The target was the bacterial transcription regulator PadR N-terminal domain-containing protein.

Target sequence: MKKADKNLLSGSTTLLVLSLLSSGDKYGYEMIAELEARSDHTFTLKEGTLYPILHTLEKDGAVKSYEKEAPTGRMRKYYRITRKGLRLLDEKKEEWVEFTHTVNAILAGTSPALA

Starting minibinder sequence: GDEEIKEELKEAFKDSPNPKEDAKAFARMILKGAYSFFGSDEEIKEAIESGDDDGMSAAEALRIYKKGKELLQ

This is the structural model for those sequences.
């Protein structure tokens, strides 16, 4: 329940949030819009999921926040990935790469795990 | 679209003694992985909960996986 939900949030959303921030500082709505557009509406990032993850990442030192005027003219809380956040992103990408190897092996018909 | 993905799934499991069951296990693995890496939306969770069914679930799971792969490249 709680432990499983926390693990899922830290694992899955963390990769996406850090990846979005690796291309530049962004505020929350900008991250949501960018993910939806880049995924052709396949993925959505909800406010109720995003902001708790950003809070956890900031507490852990993986991102920092600051206030800045957005291009829309409104003051927004921007987030910036830190060096610790980049290391965490690399770790998550390595896990992702291992997962892609498993998927590719199954699609190629070479994995006995499903036979 | 979905026809290419369905054909890919048929080819992947053509030598399986139980291709329907293997495709379902694959779909669960892919959806769990997509949820783990992409913060899957409610539609993905609903597909997991209802979708221990047929190859349409597996095809959708693979489509979602491929989109996620594009995002991370």
């Amino acid at each position: 329940m709680k432990k499983a939900d926390k693990n899922l949030l830290s694992g899955s959303t963390t990769l996406l949030v850090l990846s979005l921030l690796s291309s530049g500082d962004k505020y929350g709505y900008e991250m949501i819009a960018e993910l939806e557009a880049r995924s052709d509406h396949t993925f959505t990032l909800k406010e109720g999921t995003l902001y708790p993850i950003l809070h956890t990442l900031e507490k852990d030192g993986a991102v920092k926040s600051y206030e800045k005027e957005a291009p829309t003219g409104r003051m927004r809380k921007y987030y910036r990935i830190t060096r610790k956040g980049l290391r965490l992103l690399d770790e998550k990408k390595e896990e992702w790469v291992e997962f892609t190897h498993t998927v590719n092996a199954i699609l190629a018909g070479t994995s006995p795990a499903l036979a | 679209g979905d026809e290419e993905i369905k054909e890919e799934l048929k080819e992947a499991f053509k030598d399986s003694p139980n291709p329907k069951e293997d495709a379902k296990a694959f779909a669960r693995m892919i959806l769990k992985g997509a949820y783990s890496f992409f913060g899957s939306d409610e539609e993905i969770k609903e597909a997991i909960e209802s979708g221990d069914d047929d190859g349409m679930s597996a095809a959708e799971a693979l489509r979602i996986y491929k989109k996620g792969k594009e995002l991370l490249q």

All structures and binding effects described here were computed, and confirming them would require experiments.

## Round 1: K69D

K69D replaced a lysine in binder helix 4 that lay against target Trp96. The variant was predicted to bind better and became the best design so far. Asp69 kept the packing and added a hydrogen bond to Trp96, which probably explained the gain, since a carboxylate can accept a bond from the indole NH.

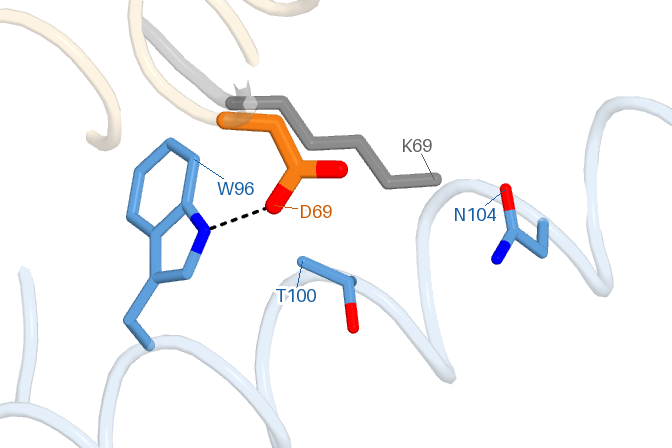
K69D near target Trp96, Thr100 and Asn104, with the old side chain gray, the new one orange and target residues blue. In every panel, a dashed line is a polar contact in that particular model; some don't hold up in repeat predictions, and the text doesn't count them.

## Round 2: F26I/D69K

F26I/D69K removed a helix 2 ring touching target Val103, Ile106 and Leu107, along with the aspartate bonded to Trp96. Given these substitutions, the binder was expected to bind far worse, and neither was kept. No reliable binding pose emerged. The variant differed from the starting design only at position 26, suggesting that isoleucine covered this hydrophobic patch poorly.

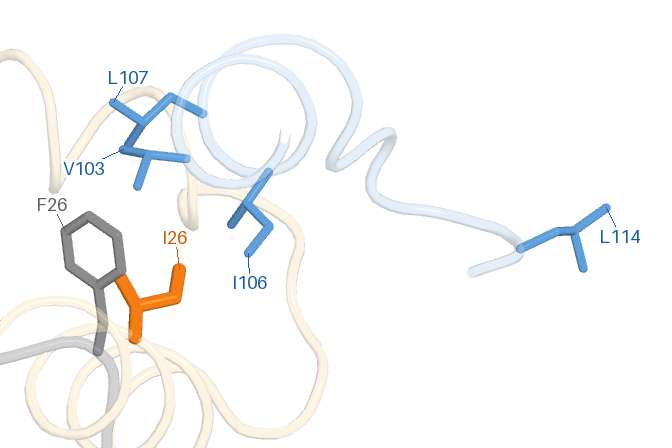
F26I near target Val103, Ile106 and Leu107.

## Round 3: L62I/D69E

L62I/D69E altered two helix 4 residues: Leu62, which touched target Leu107, and Asp69, the partner of target Trp96. Modelled binding was far weaker than for the best design so far, and the pair was dropped. The binder could not be placed with confidence, so contacts offered no explanation.

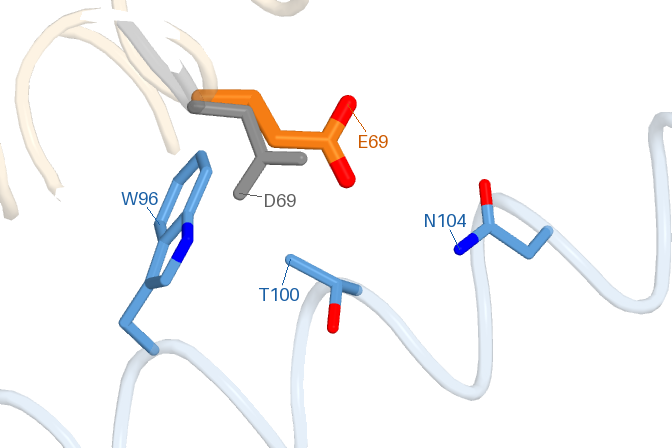
D69E near target Trp96, Thr100 and Asn104.

## Round 4: F38P

F38P replaced a helix 2 phenylalanine that contacted target Leu16, Phe43 and Trp96. The prediction indicated a roughly neutral change, which was not adopted. Pro38 made no stable contact, and binder Phe37 lost target Leu15, Glu95 and Trp96, while binder Leu72 gained Leu16. The contacts did not explain why these losses cost so little.

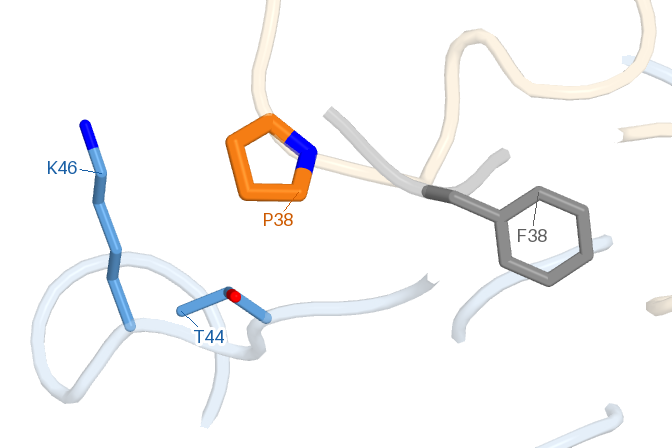
F38P near target Thr44 and Lys46, with the old binder superimposed on the new pose.

## Round 5: L62F/I64L

L62F/I64L changed helix 4 where Leu62 met target Leu107 and Ile64 met target Thr42 and Phe43. This variant was predicted to bind worse and was set aside. Phe62 still reached Leu107, but binder Glu8 no longer did, and Leu64 retained only Phe43. Either change in side-chain shape may have loosened the fit.

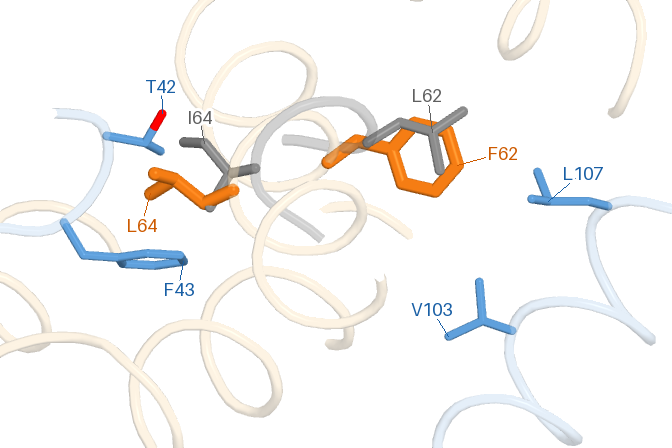
L62F/I64L near target Thr42, Phe43, Val103 and Leu107.

## Round 6: Y65I/K67Q

Y65I/K67Q also affected helix 4, where Tyr65 spanned target Trp96, Phe99, Thr100 and Val103, and Lys67 lay along Ser39, Thr42 and Phe43. With this pair, the binder was expected to bind far worse, so both original residues stayed. The complex had no dependable pose. Disrupted packing at either patch was plausible, but the effects could not be separated.

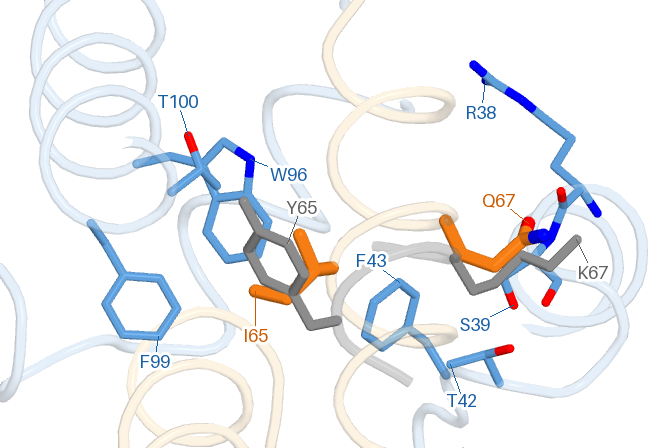
Y65I/K67Q near target Ser39, Thr42, Phe43, Trp96, Phe99 and Thr100.

## Round 7: S36I/D41S

S36I/D41S replaced a helix 2 serine that grazed target Gly11 and Ser12, and a loop aspartate with no persistent target contact. The variant was modelled as binding more tightly and became the best design so far. Ile36 reached target Leu8, binder Met29 gained contact with Val103, and Ser41 had no regular partner. Added packing or removal of a negative charge might have helped.

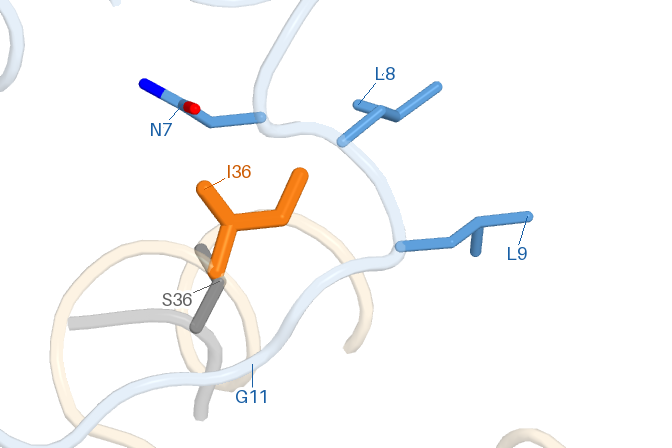
S36I near target Asn7, Leu8, Leu9 and Gly11.

## Round 8: F37L

F37L removed a helix 2 ring seated among target Leu15, Glu95, Trp96 and Phe99. The prediction pointed to a worse binder, and Phe37 was retained. Leu37 reached only Glu95 and Trp96, and binder Phe38 lost target Phe43. The smaller, nonaromatic side chain probably filled this site less completely.

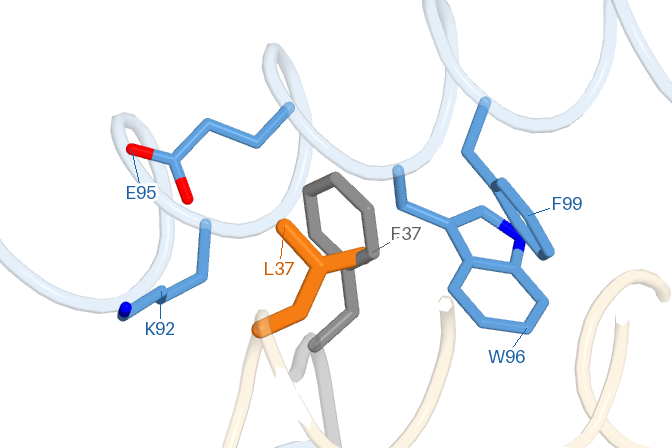
F37L near target Glu95, Trp96 and Phe99, with the old binder overlaid on the new pose.

## Round 9: G39T/L72M

G39T/L72M replaced a loop glycine whose backbone bonded to that of target Ser12, and a helix 4 leucine that touched target Leu15 and Trp96 and made a backbone hydrogen bond to Lys93. Predicted binding was worse, and neither substitution was kept.

Both hydrogen bonds disappeared: Thr39 only brushed Ser12 and Thr13, although Met72 preserved the leucine's packing. Binder Ile44 gained target Phe43, while binder Phe37 lost Phe99. The missing bonds may have outweighed the new contact.

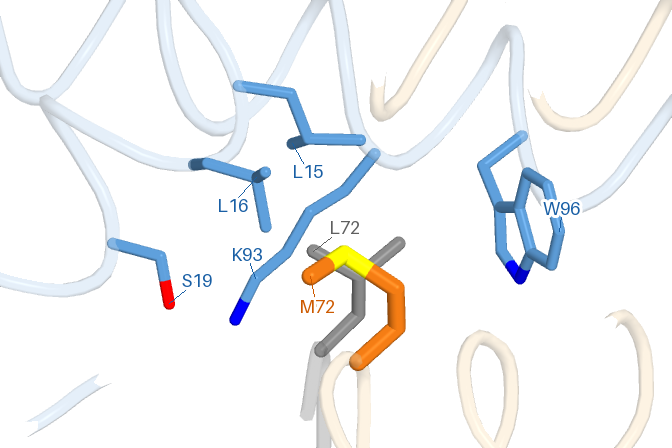
L72M near target Leu15, Leu16, Lys93 and Trp96.

## Round 10: F38K

F38K put a charge in place of the ring touching target Leu16, Phe43 and Trp96. Given this lysine, the binder was expected to bind worse, so Phe38 stayed. Lys38 found no lasting contact, the pose shifted, and binder Phe37 lost target Phe99. Because proline had been tolerated, charge beside a hydrophobic surface was a likelier cause than loss of the ring alone.

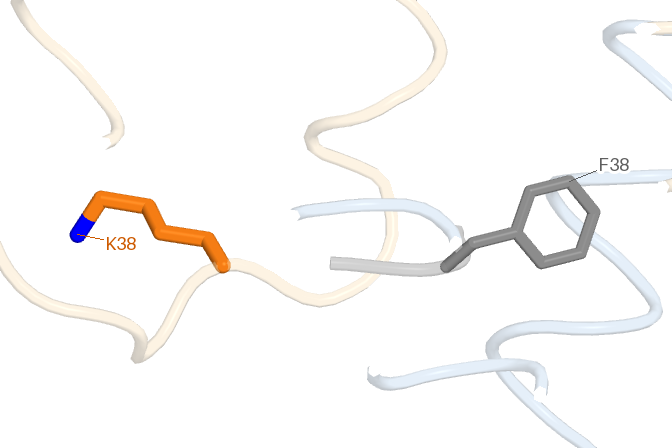
F38K with the old binder superimposed on the new pose and no target residue close enough to draw.

## Round 11: A34L/E42W

A34L/E42W enlarged binder Ala34 in helix 2 and Glu42 in the following loop, neither of which consistently touched the target at this stage. The variant was modelled as binding far more tightly and became the best design so far. Trp42 rested against target Phe43, whereas Leu34 made no stable target contact. Aromatic packing was a plausible contributor, but an indirect effect of Leu34 could not be excluded.

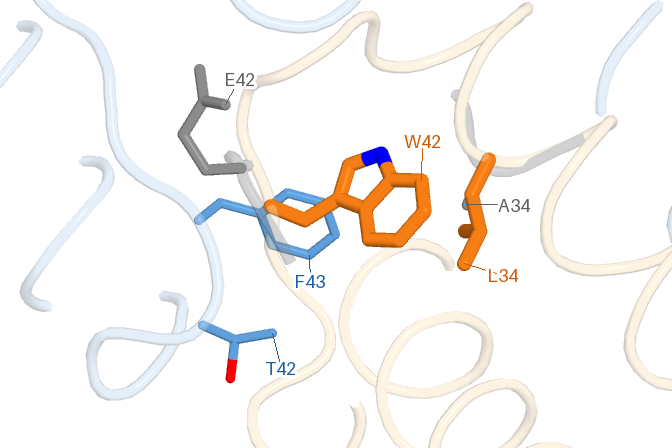
A34L/E42W with target Thr42 and Phe43, the old binder overlaid on the new pose.

## Round 12: Y65L/D69E

Y65L/D69E exchanged the tyrosine covering target Trp96, Phe99, Thr100 and Val103, and the aspartate bonded to Trp96. The computed effect was about neutral, and the pair was not carried forward.

Leu65 kept the tyrosine's partners, while Glu69 left Trp96 to touch target Thr100 and hydrogen-bond to Asn104. Binder Met29 and Leu71 lost target Thr102 and Ser39, respectively. Preserved packing and an alternative bond apparently sufficed, suggesting that glutamate had not been the sole problem in round 3.

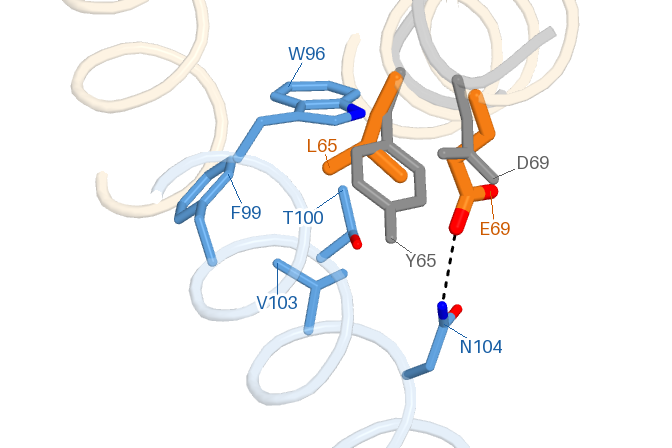
Y65L/D69E near target Trp96, Phe99, Thr100, Val103 and Asn104.

## Round 13: A12V/F37L

A12V/F37L enlarged a helix 1 alanine facing target Leu107 and again removed the ring contacting Leu15, Glu95, Trp96 and Phe99. The variant was predicted to bind far worse and was discarded.

Val12 added target Ile106, but Leu37 lost Leu15. Binder Glu8 and Leu71 lost target Leu107 and Leu35, respectively, although binder Leu34 gained Trp96 and Phe38 gained Leu15. Round 8 implicated Leu37, and crowding by valine may have added to the penalty.

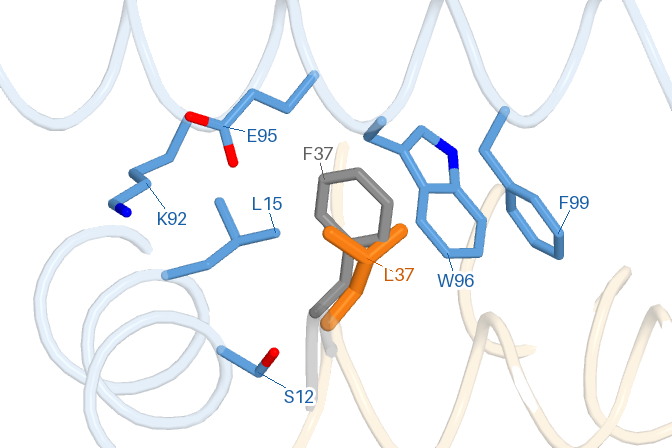
F37L near target Leu15, Glu95, Trp96 and Phe99.

## Round 14: G68I

G68I added a branched side chain to a helix 4 position that only skimmed target Phe43 and Trp96. With it, the binder was expected to bind far worse, and glycine was retained. Ile68 contacted both rings and binder Phe38 gained target Leu15, but binder Ile30, Phe38 and Lys67 lost target Val103, Phe43 and Thr42, respectively. The extra bulk probably wedged neighboring surfaces apart.

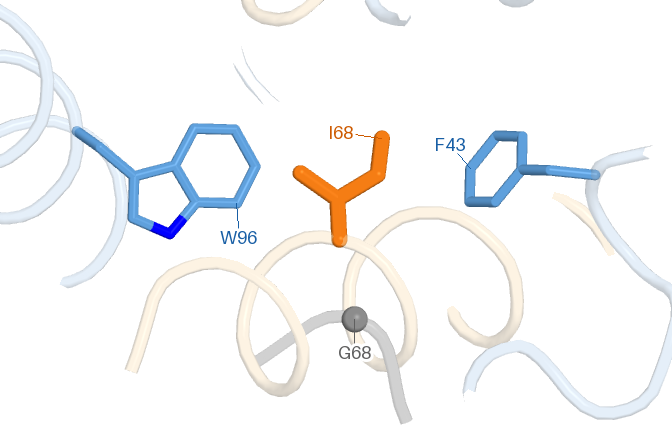
G68I near target Phe43 and Trp96.

## Round 15: F37Q/I64M

F37Q/I64M replaced the ring among target Leu15, Glu95, Trp96 and Phe99, and the isoleucine against Thr42 and Phe43. Modelled binding was weaker than for the best design so far, which remained unchanged.

Gln37 hydrogen-bonded to Glu95 but lost Phe99, and Met64 kept only Thr42. Binder Ala25 and Leu34 gained target Leu114 and Phe43, respectively. These additions apparently failed to offset the packing lost at the substituted positions.

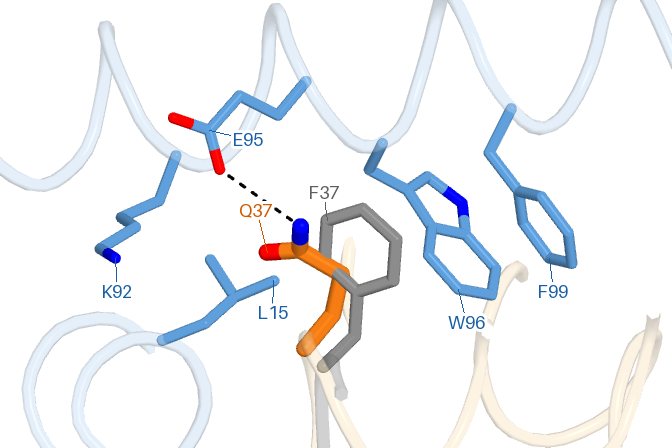
F37Q near target Leu15, Glu95, Trp96 and Phe99.

## Round 16: I36S

I36S restored the original serine in place of an isoleucine that by now only grazed target Gly11 and Ser12. The prediction indicated a roughly neutral change, and Ile36 stayed. Ser36 formed a backbone hydrogen bond to Ser12. The hydrophobic side chain thus seemed dispensable in this background, a reason not to credit it alone for round 7.

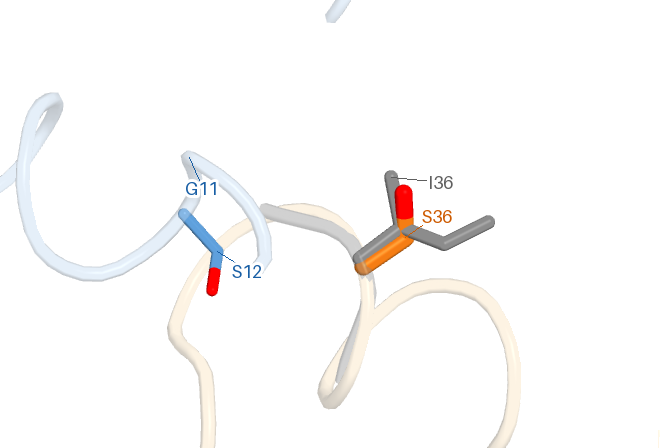
I36S near target Gly11 and Ser12.

## Final design and target preferences

The best design overall carried A34L/S36I/D41S/E42W/K69D. It had a confidently modelled interface and was predicted to bind far better than the starting design.

Final sequence: GDEEIKEELKEAFKDSPNPKEDAKAFARMILKGLYIFFGSSWEIKEAIESGDDDGMSAAEALRIYKKGDELLQ

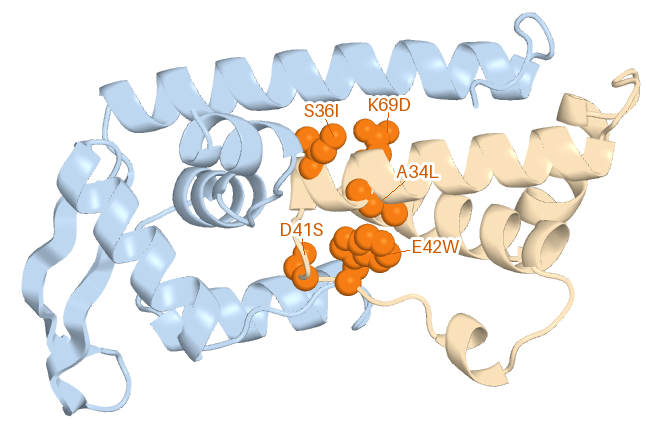
The final complex, with the target pale blue, the binder pale orange and side chains that differ from the start as orange spheres.

The predictions favored hydrophobic coverage of adjoining target patches. Binder Phe37, Phe38, Tyr65 and Leu72 surrounded target Trp96. Binder Ala12, Phe13, Phe26, Met29, Ile30 and Leu62 covered the surface formed by Val103, Ile106 and Leu107. Binder Trp42, Ile64, Lys67 and Leu71 met the target loop at Phe43. Hydrogen bonds supplemented this packing, linking binder Asp69 to target Trp96 and the backbones of binder Gly39 and Ser41 to those of target Ser12 and Thr44.

On the binder, the predictions favored phenylalanine at 37 and probably 26, an acidic residue at 69, glycine at 68, and Trp42 together with Leu34. Position 65 accepted leucine alongside Glu69, and position 36 accepted serine or isoleucine. They disfavored bulk at 68, lysine at 38 and loss of the ring at 37. Substitutions at 12, 39, 62, 64, 67 and 72 occurred only in unfavorable pairs, so the case for preserving each of those residues was less certain.